Mutating an antibody against L-dopachrome isomerase

The target is L-dopachrome isomerase from Strongyloidea, a group of parasitic nematodes.

Target sequence: MPVFQLSTNVSQSKVTPELLKQISSLVARILHKPESYVCVHVVADQSMTFAGTDDPCAVGSLKSIGGVGGSQNNSHAKALFALIKDHLEIEGNRMYIEFVDIGAGDIAYNGRTFA

Starting antibody Fv: VH: QVQLVQSGAEVKKPGSSVKVSCKASGGTSSDSIFGWVRQAPGQGLEWVGSVYQMFNDANYARKFQGRVTITADKSSNIAYMELTSLRFEDTAVYYCARYVKDDDSDDEDGAPYYKWVWGQGTTVTVSS VL: QSALTQPPSASGSPGQSVTISCTGTYNEIGEDNYVSWYQQHAGKVPKLMIFEDSKRPSGVPDRFSGSKSGNTASLTVSGLQAEDEADYYCSSYKPTDWKAVFGGGTKLTVL

Modelled complex:
């Protein structure tokens, strides 16, 4: 049930199936959660600016039932920013990632919430 | 502080089934994983399987596939291990364990560390 | 997945250091796996000595240390004491598929 989403002005050609698999594996590792319930969504080629320029940039979120919040988000951010810089060449000062702790009753899978 | 309390010892005949329970209490509630490990007399530790509590989704060691079912009940915070077609070599102590965040490892960088907390064990004896 | 490979026995004299190895395939011990070490005295429940490759739980003396390099994990016990005589098991856990495996165990004798 972790959901990672990223929107970027970087070209779709850099968003490969291998990158999606690496993000999925990383999200499972940093949250210590099963990968089979991780969803990764990357939207490339978007019209975006950061600090008033259209140099490479991104905005994203990591949503999870638990495993996010407080100081642990700094550890999560360190890992996610490093992977995104390595594969999409987006500098850390040109990206936001929002961390959202979702209540079990506020996300559904296979027709039910997790409540 | 997470504590695991397992059901009592069982004596079973060959060919029957056993269902061992493991209740987790204490600590901060979060979705987590229950594992089951066994130790036959004079032998080493052996992973039986694990279940992801949130989805009740289990993985088993190949040796036990087809004979073991591991489940978890979110509402009661109880995990179960059922082993069928019991044999004499299934005589063992069966431990449950839970994968939890280590509260005592507040690293200055904020990194979460996780460890296994074990139940007291349940002795299952298979004899005729 | 089969058992991780540990030496069946190890020994040292009081005050010495002993290192116990734990070797697996790259799928068993690698970047995505977390190694734990357990101490077990006869008739007792296993006690966690090392988790996440090198971390010590509260109350475990710092003379116990763990490391992981390539496909091998190591437990080092320095300043050996008589009470260190026990069986030692490594395990490897992969959170992404919630699968685990144990080593065959090492009997540590303090001479």

The site spans two helical stretches, Ser25 to Leu31 and Ser71 to His76, the loop from His32 to Tyr37, and other loop residues including Met1, Ile65 and Phe114. Antibody residues are marked VH or VL and numbered sequentially along each chain; unmarked residues are the target's.

All structures and outcomes here come from computation, not experiment. Each variant is made from, and compared with, the best design so far, called the template.

In the starting template, VH Gly110 in CDR-H3 grazes Ser71, Gln72 and Ser75, and VL Asp32 in CDR-L1 forms a salt bridge with Arg29. Give me a call on VH G110Q with VL D32I: keep, cut, or indifferent?

Prediction: Cut; binding worsens. The variant cannot be placed reliably. Isoleucine cannot pair with arginine, which may contribute.

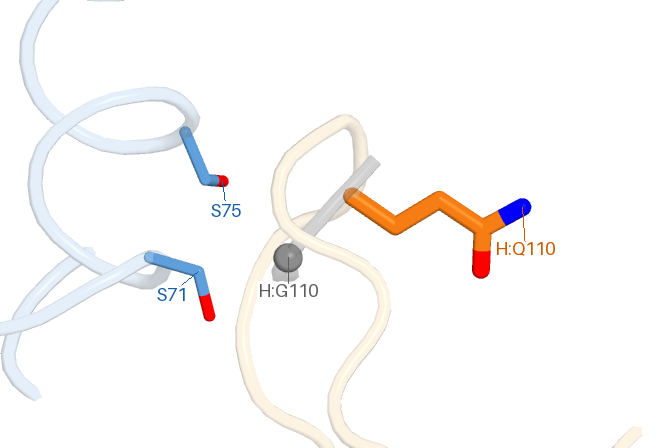
VH G110Q near Ser71 and Ser75, overlaid on the template's pose, with the old side chain gray, the new orange and target residues blue. Dashes in these pictures mark polar contacts in a single prediction; a bond that most other predictions lack is treated as absent in the text.

VH Tyr99 in CDR-H3 lies against His32 and hydrogen-bonds to it, while VH Asp109 brushes Ser71, Asn74 and Ser75. Is the effect of VH Y99T with VH D109R on affinity positive, negative, or null?

Prediction: Strongly negative. No dependable pose emerges. Threonine is probably too short to replace the ring, though the charge reversal could also matter.

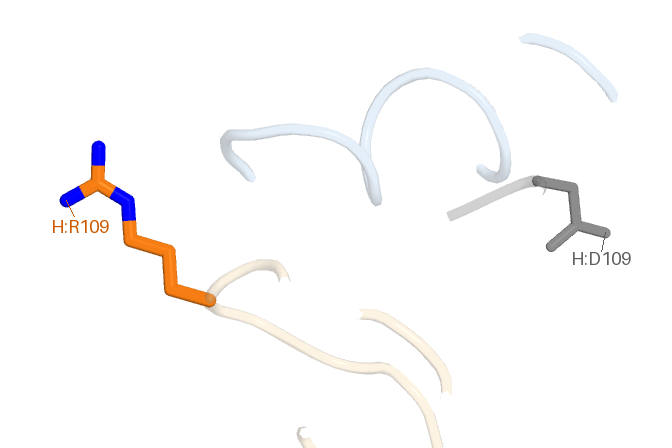
VH D109R overlaid on the template's pose, with no target residue near enough to draw.

VH Asp57 in CDR-H2 hydrogen-bonds to Tyr37, and VH Tyr114 in CDR-H3 rests against His32. VH D57Y with VH Y114F: keep or toss, binding-wise?

Prediction: Toss; binding worsens, and the pose is uncertain. Phenylalanine preserves the ring, so suspicion leans toward losing the aspartate.

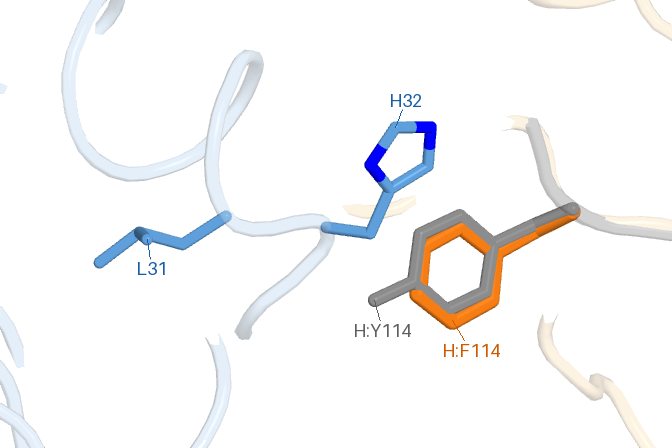
VH Y114F beside Leu31 and His32.

Those same contacts with Tyr37 and His32 are at stake again. Give a verdict on VH D57E with VH Y114K: tighter, looser, or same binding?

Prediction: Much looser, with no trustworthy pose. Glutamate retains the charge, so removing the ring beside His32 may explain the steeper drop.

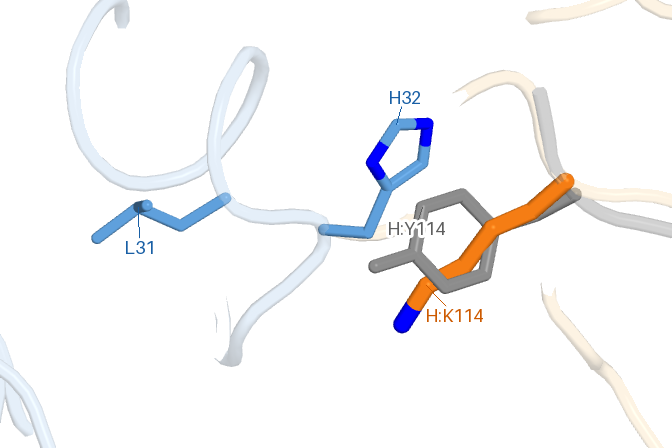
VH Y114K beside Leu31 and His32.

VH Tyr52 in CDR-H2 touches Met1, Pro34 and Tyr37; VH Asp109 skims the Ser75 helix; VL Tyr34 in CDR-L1 meets His32. Your call on VH Y52S, VH D109L and VL Y34D: keep, cut, or indifferent?

Prediction: Cut; binding weakens. The pose is unresolved, but replacing two rings with small polar groups plausibly costs packing.

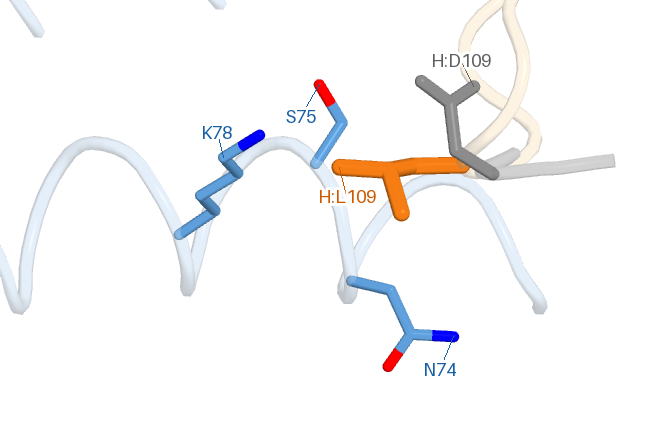
VH D109L near Asn74, Ser75 and Lys78.

VH Phe55 in CDR-H2 contacts Met1, Tyr37, Tyr109 and Phe114. VH Ala111 in CDR-H3 grazes Ser75, and VL Pro95 in CDR-L3 touches His32. Is the effect of VH F55P, VH A111D and VL P95T positive, negative, or null?

Prediction: About null, so the template stays. VH Pro55 retains only Met1 and Tyr37, VH Asp111 hydrogen-bonds to Ser75, and VL Thr95 still meets His32. Either the ring is dispensable or gains offset its loss.

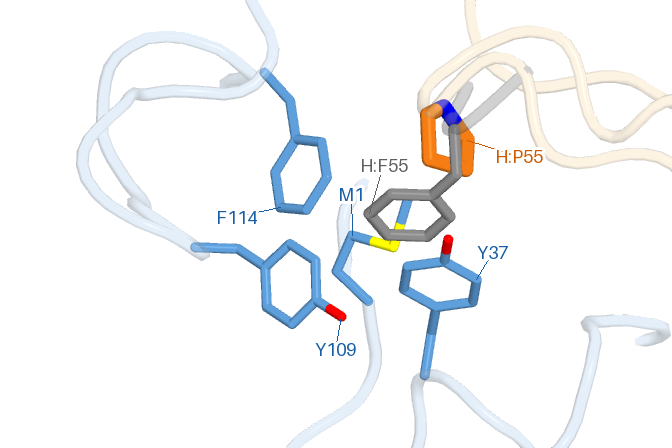
VH F55P with Met1, Tyr37, Tyr109 and Phe114.

VH Ala111 only just reaches Ser75, and VL Trp98 in CDR-L3 leans on Pro34. VH A111G with VL W98F: keep or toss?

Prediction: Keep; binding improves, and both mutations enter the template. VL Phe98 still covers Pro34. The backbones of VH Gly111 and VH Asp107 hydrogen-bond to Ser75, and VH Asp107 also meets Ser71 and Gln72. Glycine may let the loop settle closer, though neither mutation is tested alone.

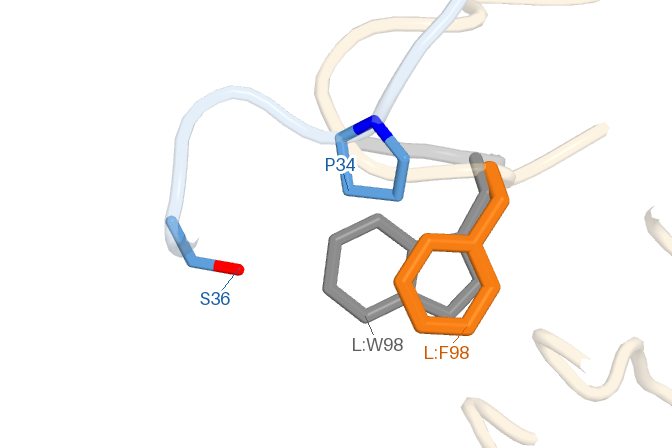
VL W98F beside Pro34 and Ser36.

VH Asp57 now both touches and hydrogen-bonds to Tyr37, VH Gly110 brushes Ser75, and VL Pro95 sits against His32. Your verdict on VH D57P, VH G110P and VL P95G: tighter, looser, or the same?

Prediction: Looser. VH Pro57 touches Tyr37 without the hydrogen bond, and VL Gly95 loses His32. VH Pro110 reaches Ser71, but the VH Asp107 contacts vanish. Altered backbone flexibility in three loops may be responsible.

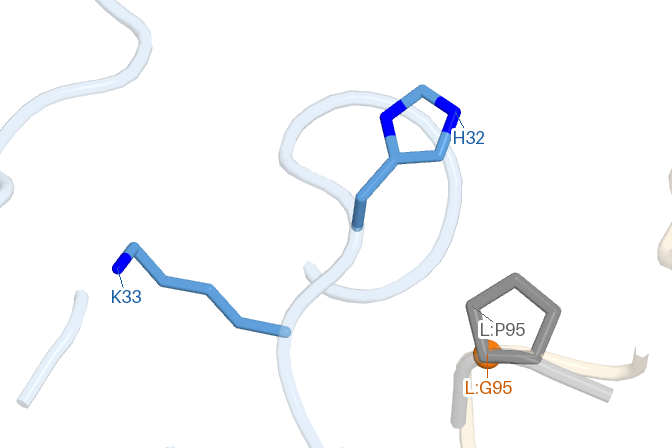
VL P95G near His32 and Lys33.

VL Thr96 in CDR-L3 touches Ala28 and shares a backbone-to-backbone hydrogen bond with Glu35. Make a call on VL T96K: keep, cut, or indifferent?

Prediction: Keep; binding improves, giving a new template. Lysine preserves the backbone bond, lies along Glu35 and forms a salt bridge with it, the likely source of the gain. Elsewhere, VL Asp32 bonds to Ser25 and VL Tyr34 to the Arg29 backbone, while VH Asp57 and VH Asp107 lose some packing.

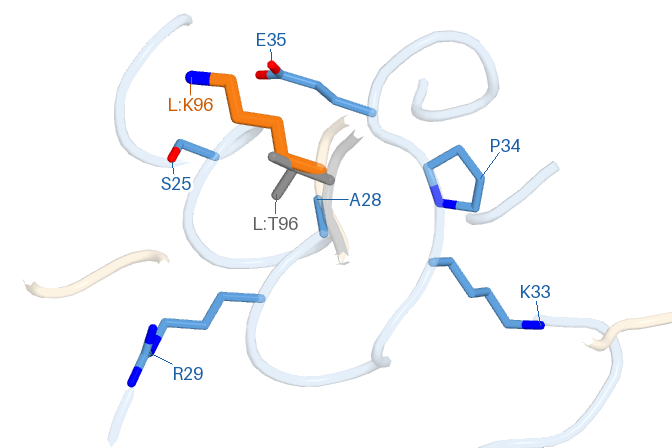
VL T96K with Ser25, Ala28, Arg29 and Glu35.

VH Asp57 hydrogen-bonds to Tyr37, whereas VL Asn33 in CDR-L1 has no lasting target contact. Is the effect of VH D57L with VL N33Y positive, negative, or null?

Prediction: Negative. Leucine touches Tyr37 but cannot bond to its hydroxyl, a plausible cost. VL Tyr33 finds no stable partner, and VL Asp32 lets go of Ser25.

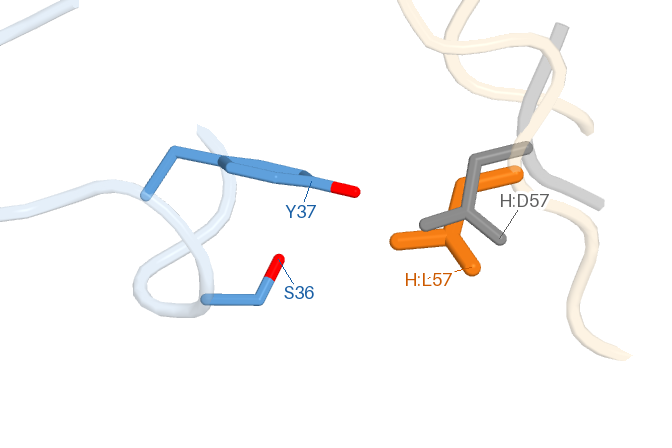
VH D57L beside Ser36 and Tyr37.

VH Asp31 in CDR-H1 forms a salt bridge with Lys33, VH Tyr52 contacts Met1, Pro34 and Tyr37, and VL Asp32 hydrogen-bonds to Ser25. VH D31L, VH Y52F and VL D32Q: keep or toss?

Prediction: Toss; binding worsens sharply. VH Phe52 keeps its partners, but VH Leu31 trades Lys33 for Met1 and Ile65, and VL Gln32 merely brushes Ser25 and Arg29. Losing the two acids probably matters most.

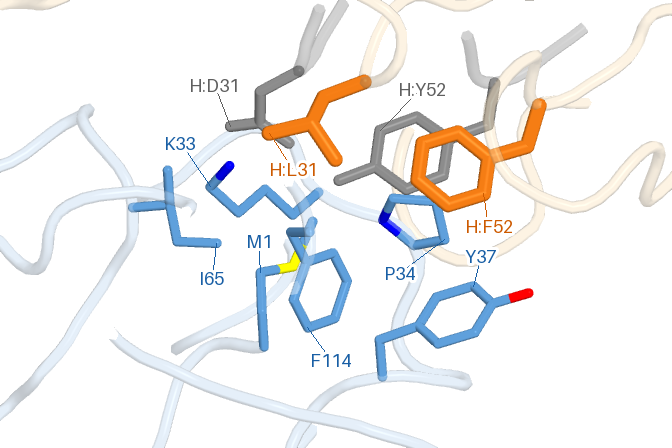
VH Y52F and VH D31L with Met1, Lys33, Pro34, Tyr37 and Ile65.

Take again VH Asp31, paired with Lys33, and VL Asp32, bonded to Ser25. Give a verdict on VH D31Q with VL D32L: tighter, looser, or the same?

Prediction: Much looser. VH Gln31 hydrogen-bonds to Lys33 and touches Ile65; VL Leu32 lies against Ser25 and Arg29. Neutral contacts seem a poor substitute for negative charge near these basic residues.

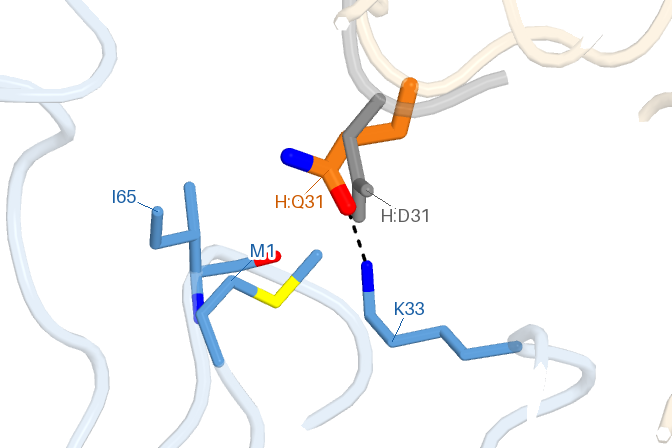
VH D31Q with Met1, Lys33 and Ile65.

VL Pro95 rests against His32. Your call on VL P95I: keep, cut, or indifferent?

Prediction: Indifferent; binding is roughly flat, and proline stays. Isoleucine holds His32 and adds Ala28, but hydrogen bonds from VH Tyr99 to His32 and VL Tyr34 to Arg29 disappear. Gains and losses may cancel.

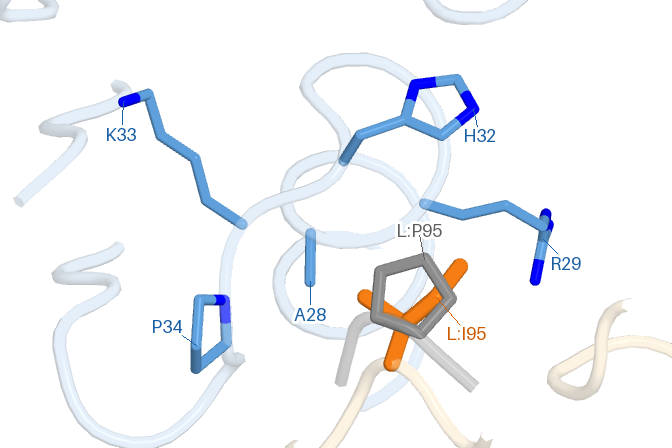
VL P95I with Ala28, Arg29, His32 and Pro34.

VH Phe55 touches Tyr37, Tyr109 and Phe114, and the VH Gly111 backbone bonds to Ser75. Is the effect of VH F55R with VH G111A positive, negative, or null?

Prediction: Strongly negative. VH Arg55 keeps those neighbours and bonds to the Thr113 backbone, but approaches Arg112. The pose shifts: VH Ala111 leaves Ser75, and VH Pro112 leaves Gln72 and His76. Charge repulsion and the restored methyl group could both contribute.

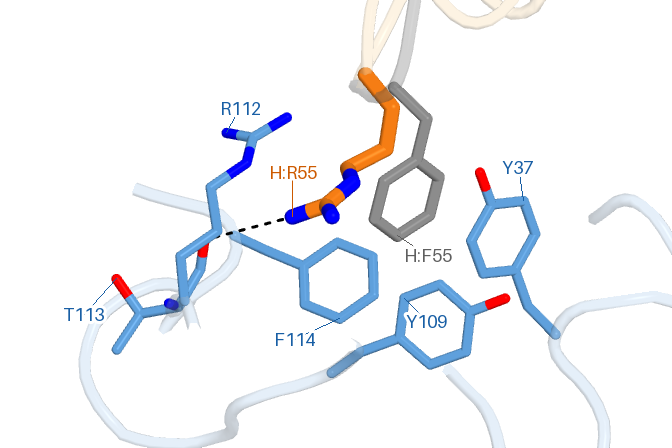
VH F55R with Tyr37, Tyr109, Arg112, Thr113 and Phe114.

VH Tyr114 and VL Tyr34 both contact His32; the latter also touches Arg29 and bonds to its backbone. VH Y114N with VL Y34W: keep or toss?

Prediction: Toss; binding falls steeply, and no reliable pose is found. Removing one ring and enlarging another may spoil the fit around His32.

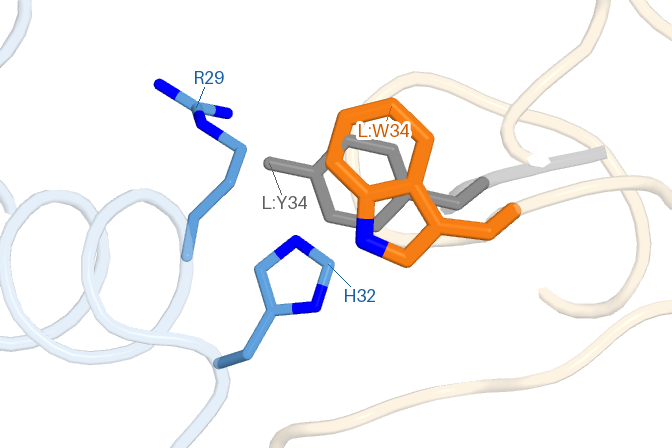
VL Y34W beside Arg29 and His32.

VH Asp109 grazes the Ser75 helix, and VL Lys96 pairs with Glu35. Your verdict on VH D109T with VL K96D: tighter, looser, or the same?

Prediction: Much looser. VH Thr109 makes no consistent contact. VL Asp96 keeps the backbone bond and gains one to Ser25, but puts negative charge beside Glu35, probably turning attraction into repulsion.

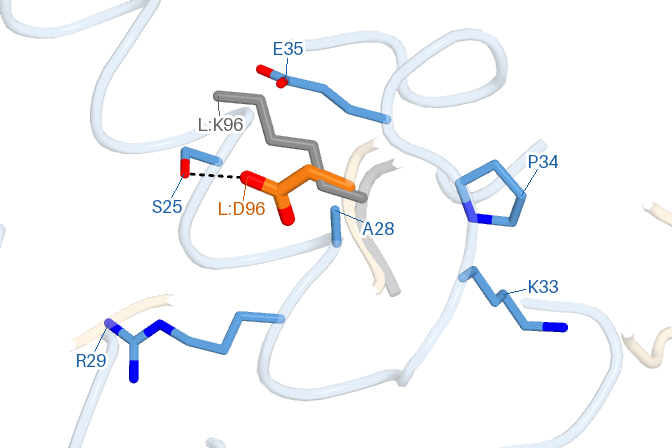
VL K96D with Ser25, Arg29 and Glu35.

VH Phe55 meets Tyr37, Tyr109 and Phe114; VL Ile29 in CDR-L1 has no regular target contact; VL Tyr34 engages Arg29 and His32. Give me a call on VH F55A, VL I29M and VL Y34F: keep, cut, or indifferent?

Prediction: Keep; binding improves, and all three enter the template. VH Ala55 touches only Tyr37, VL Phe34 only His32, and VL Met29 nothing consistently. VH Asp57 regains packing against Tyr37, but the contacts do not clearly explain the gain.

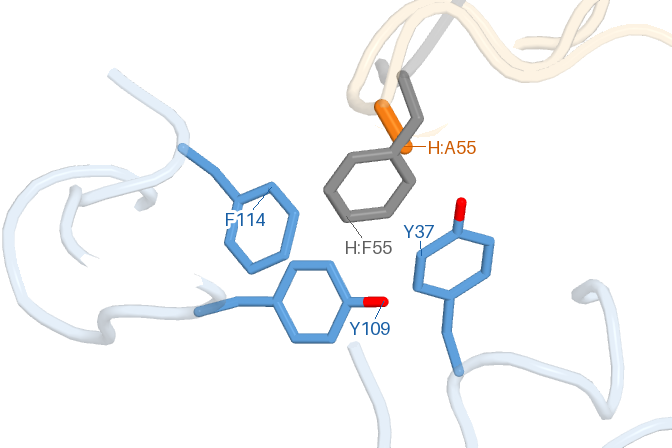
VH F55A with Tyr37, Tyr109 and Phe114.

This template is the best design overall, with a confidently modelled interface and far better predicted binding than the start. It carries VH F55A and A111G, and VL I29M, Y34F, T96K and W98F.

Final sequence: VH: QVQLVQSGAEVKKPGSSVKVSCKASGGTSSDSIFGWVRQAPGQGLEWVGSVYQMANDANYARKFQGRVTITADKSSNIAYMELTSLRFEDTAVYYCARYVKDDDSDDEDGGPYYKWVWGQGTTVTVSS VL: QSALTQPPSASGSPGQSVTISCTGTYNEMGEDNFVSWYQQHAGKVPKLMIFEDSKRPSGVPDRFSGSKSGNTASLTVSGLQAEDEADYYCSSYKPKDFKAVFGGGTKLTVL

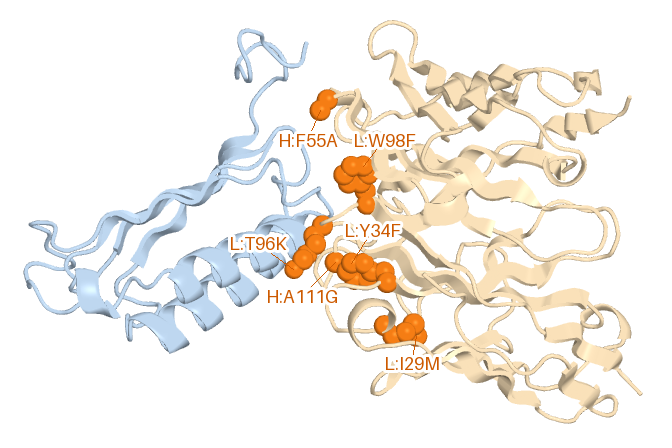
The final complex, target pale blue and antibody pale orange, with side chains changed from the start as orange spheres.

What does this target want? The predictions favor matched charges: acids at VH 31 for Lys33 and VL 32 near Arg29, which VL Glu31 also pairs with in the final model, and lysine at VL 96 for Glu35. That lysine is the only gain isolated by a single mutation; the other preferences rest largely on combined changes.

They also favor rings around His32 (VH Tyr99, VH Tyr114, VL Phe34) and against Pro34 (VH Tyr52, VL Phe98), aspartate at VH 57 to bond with Tyr37, and glycine at VH 111 beside Ser75. VH 55 can be small, and VL 95 tolerates isoleucine. They disfavor neutralizing the key acids, stripping rings from around His32, and placing like charges next to Glu35 or Arg112.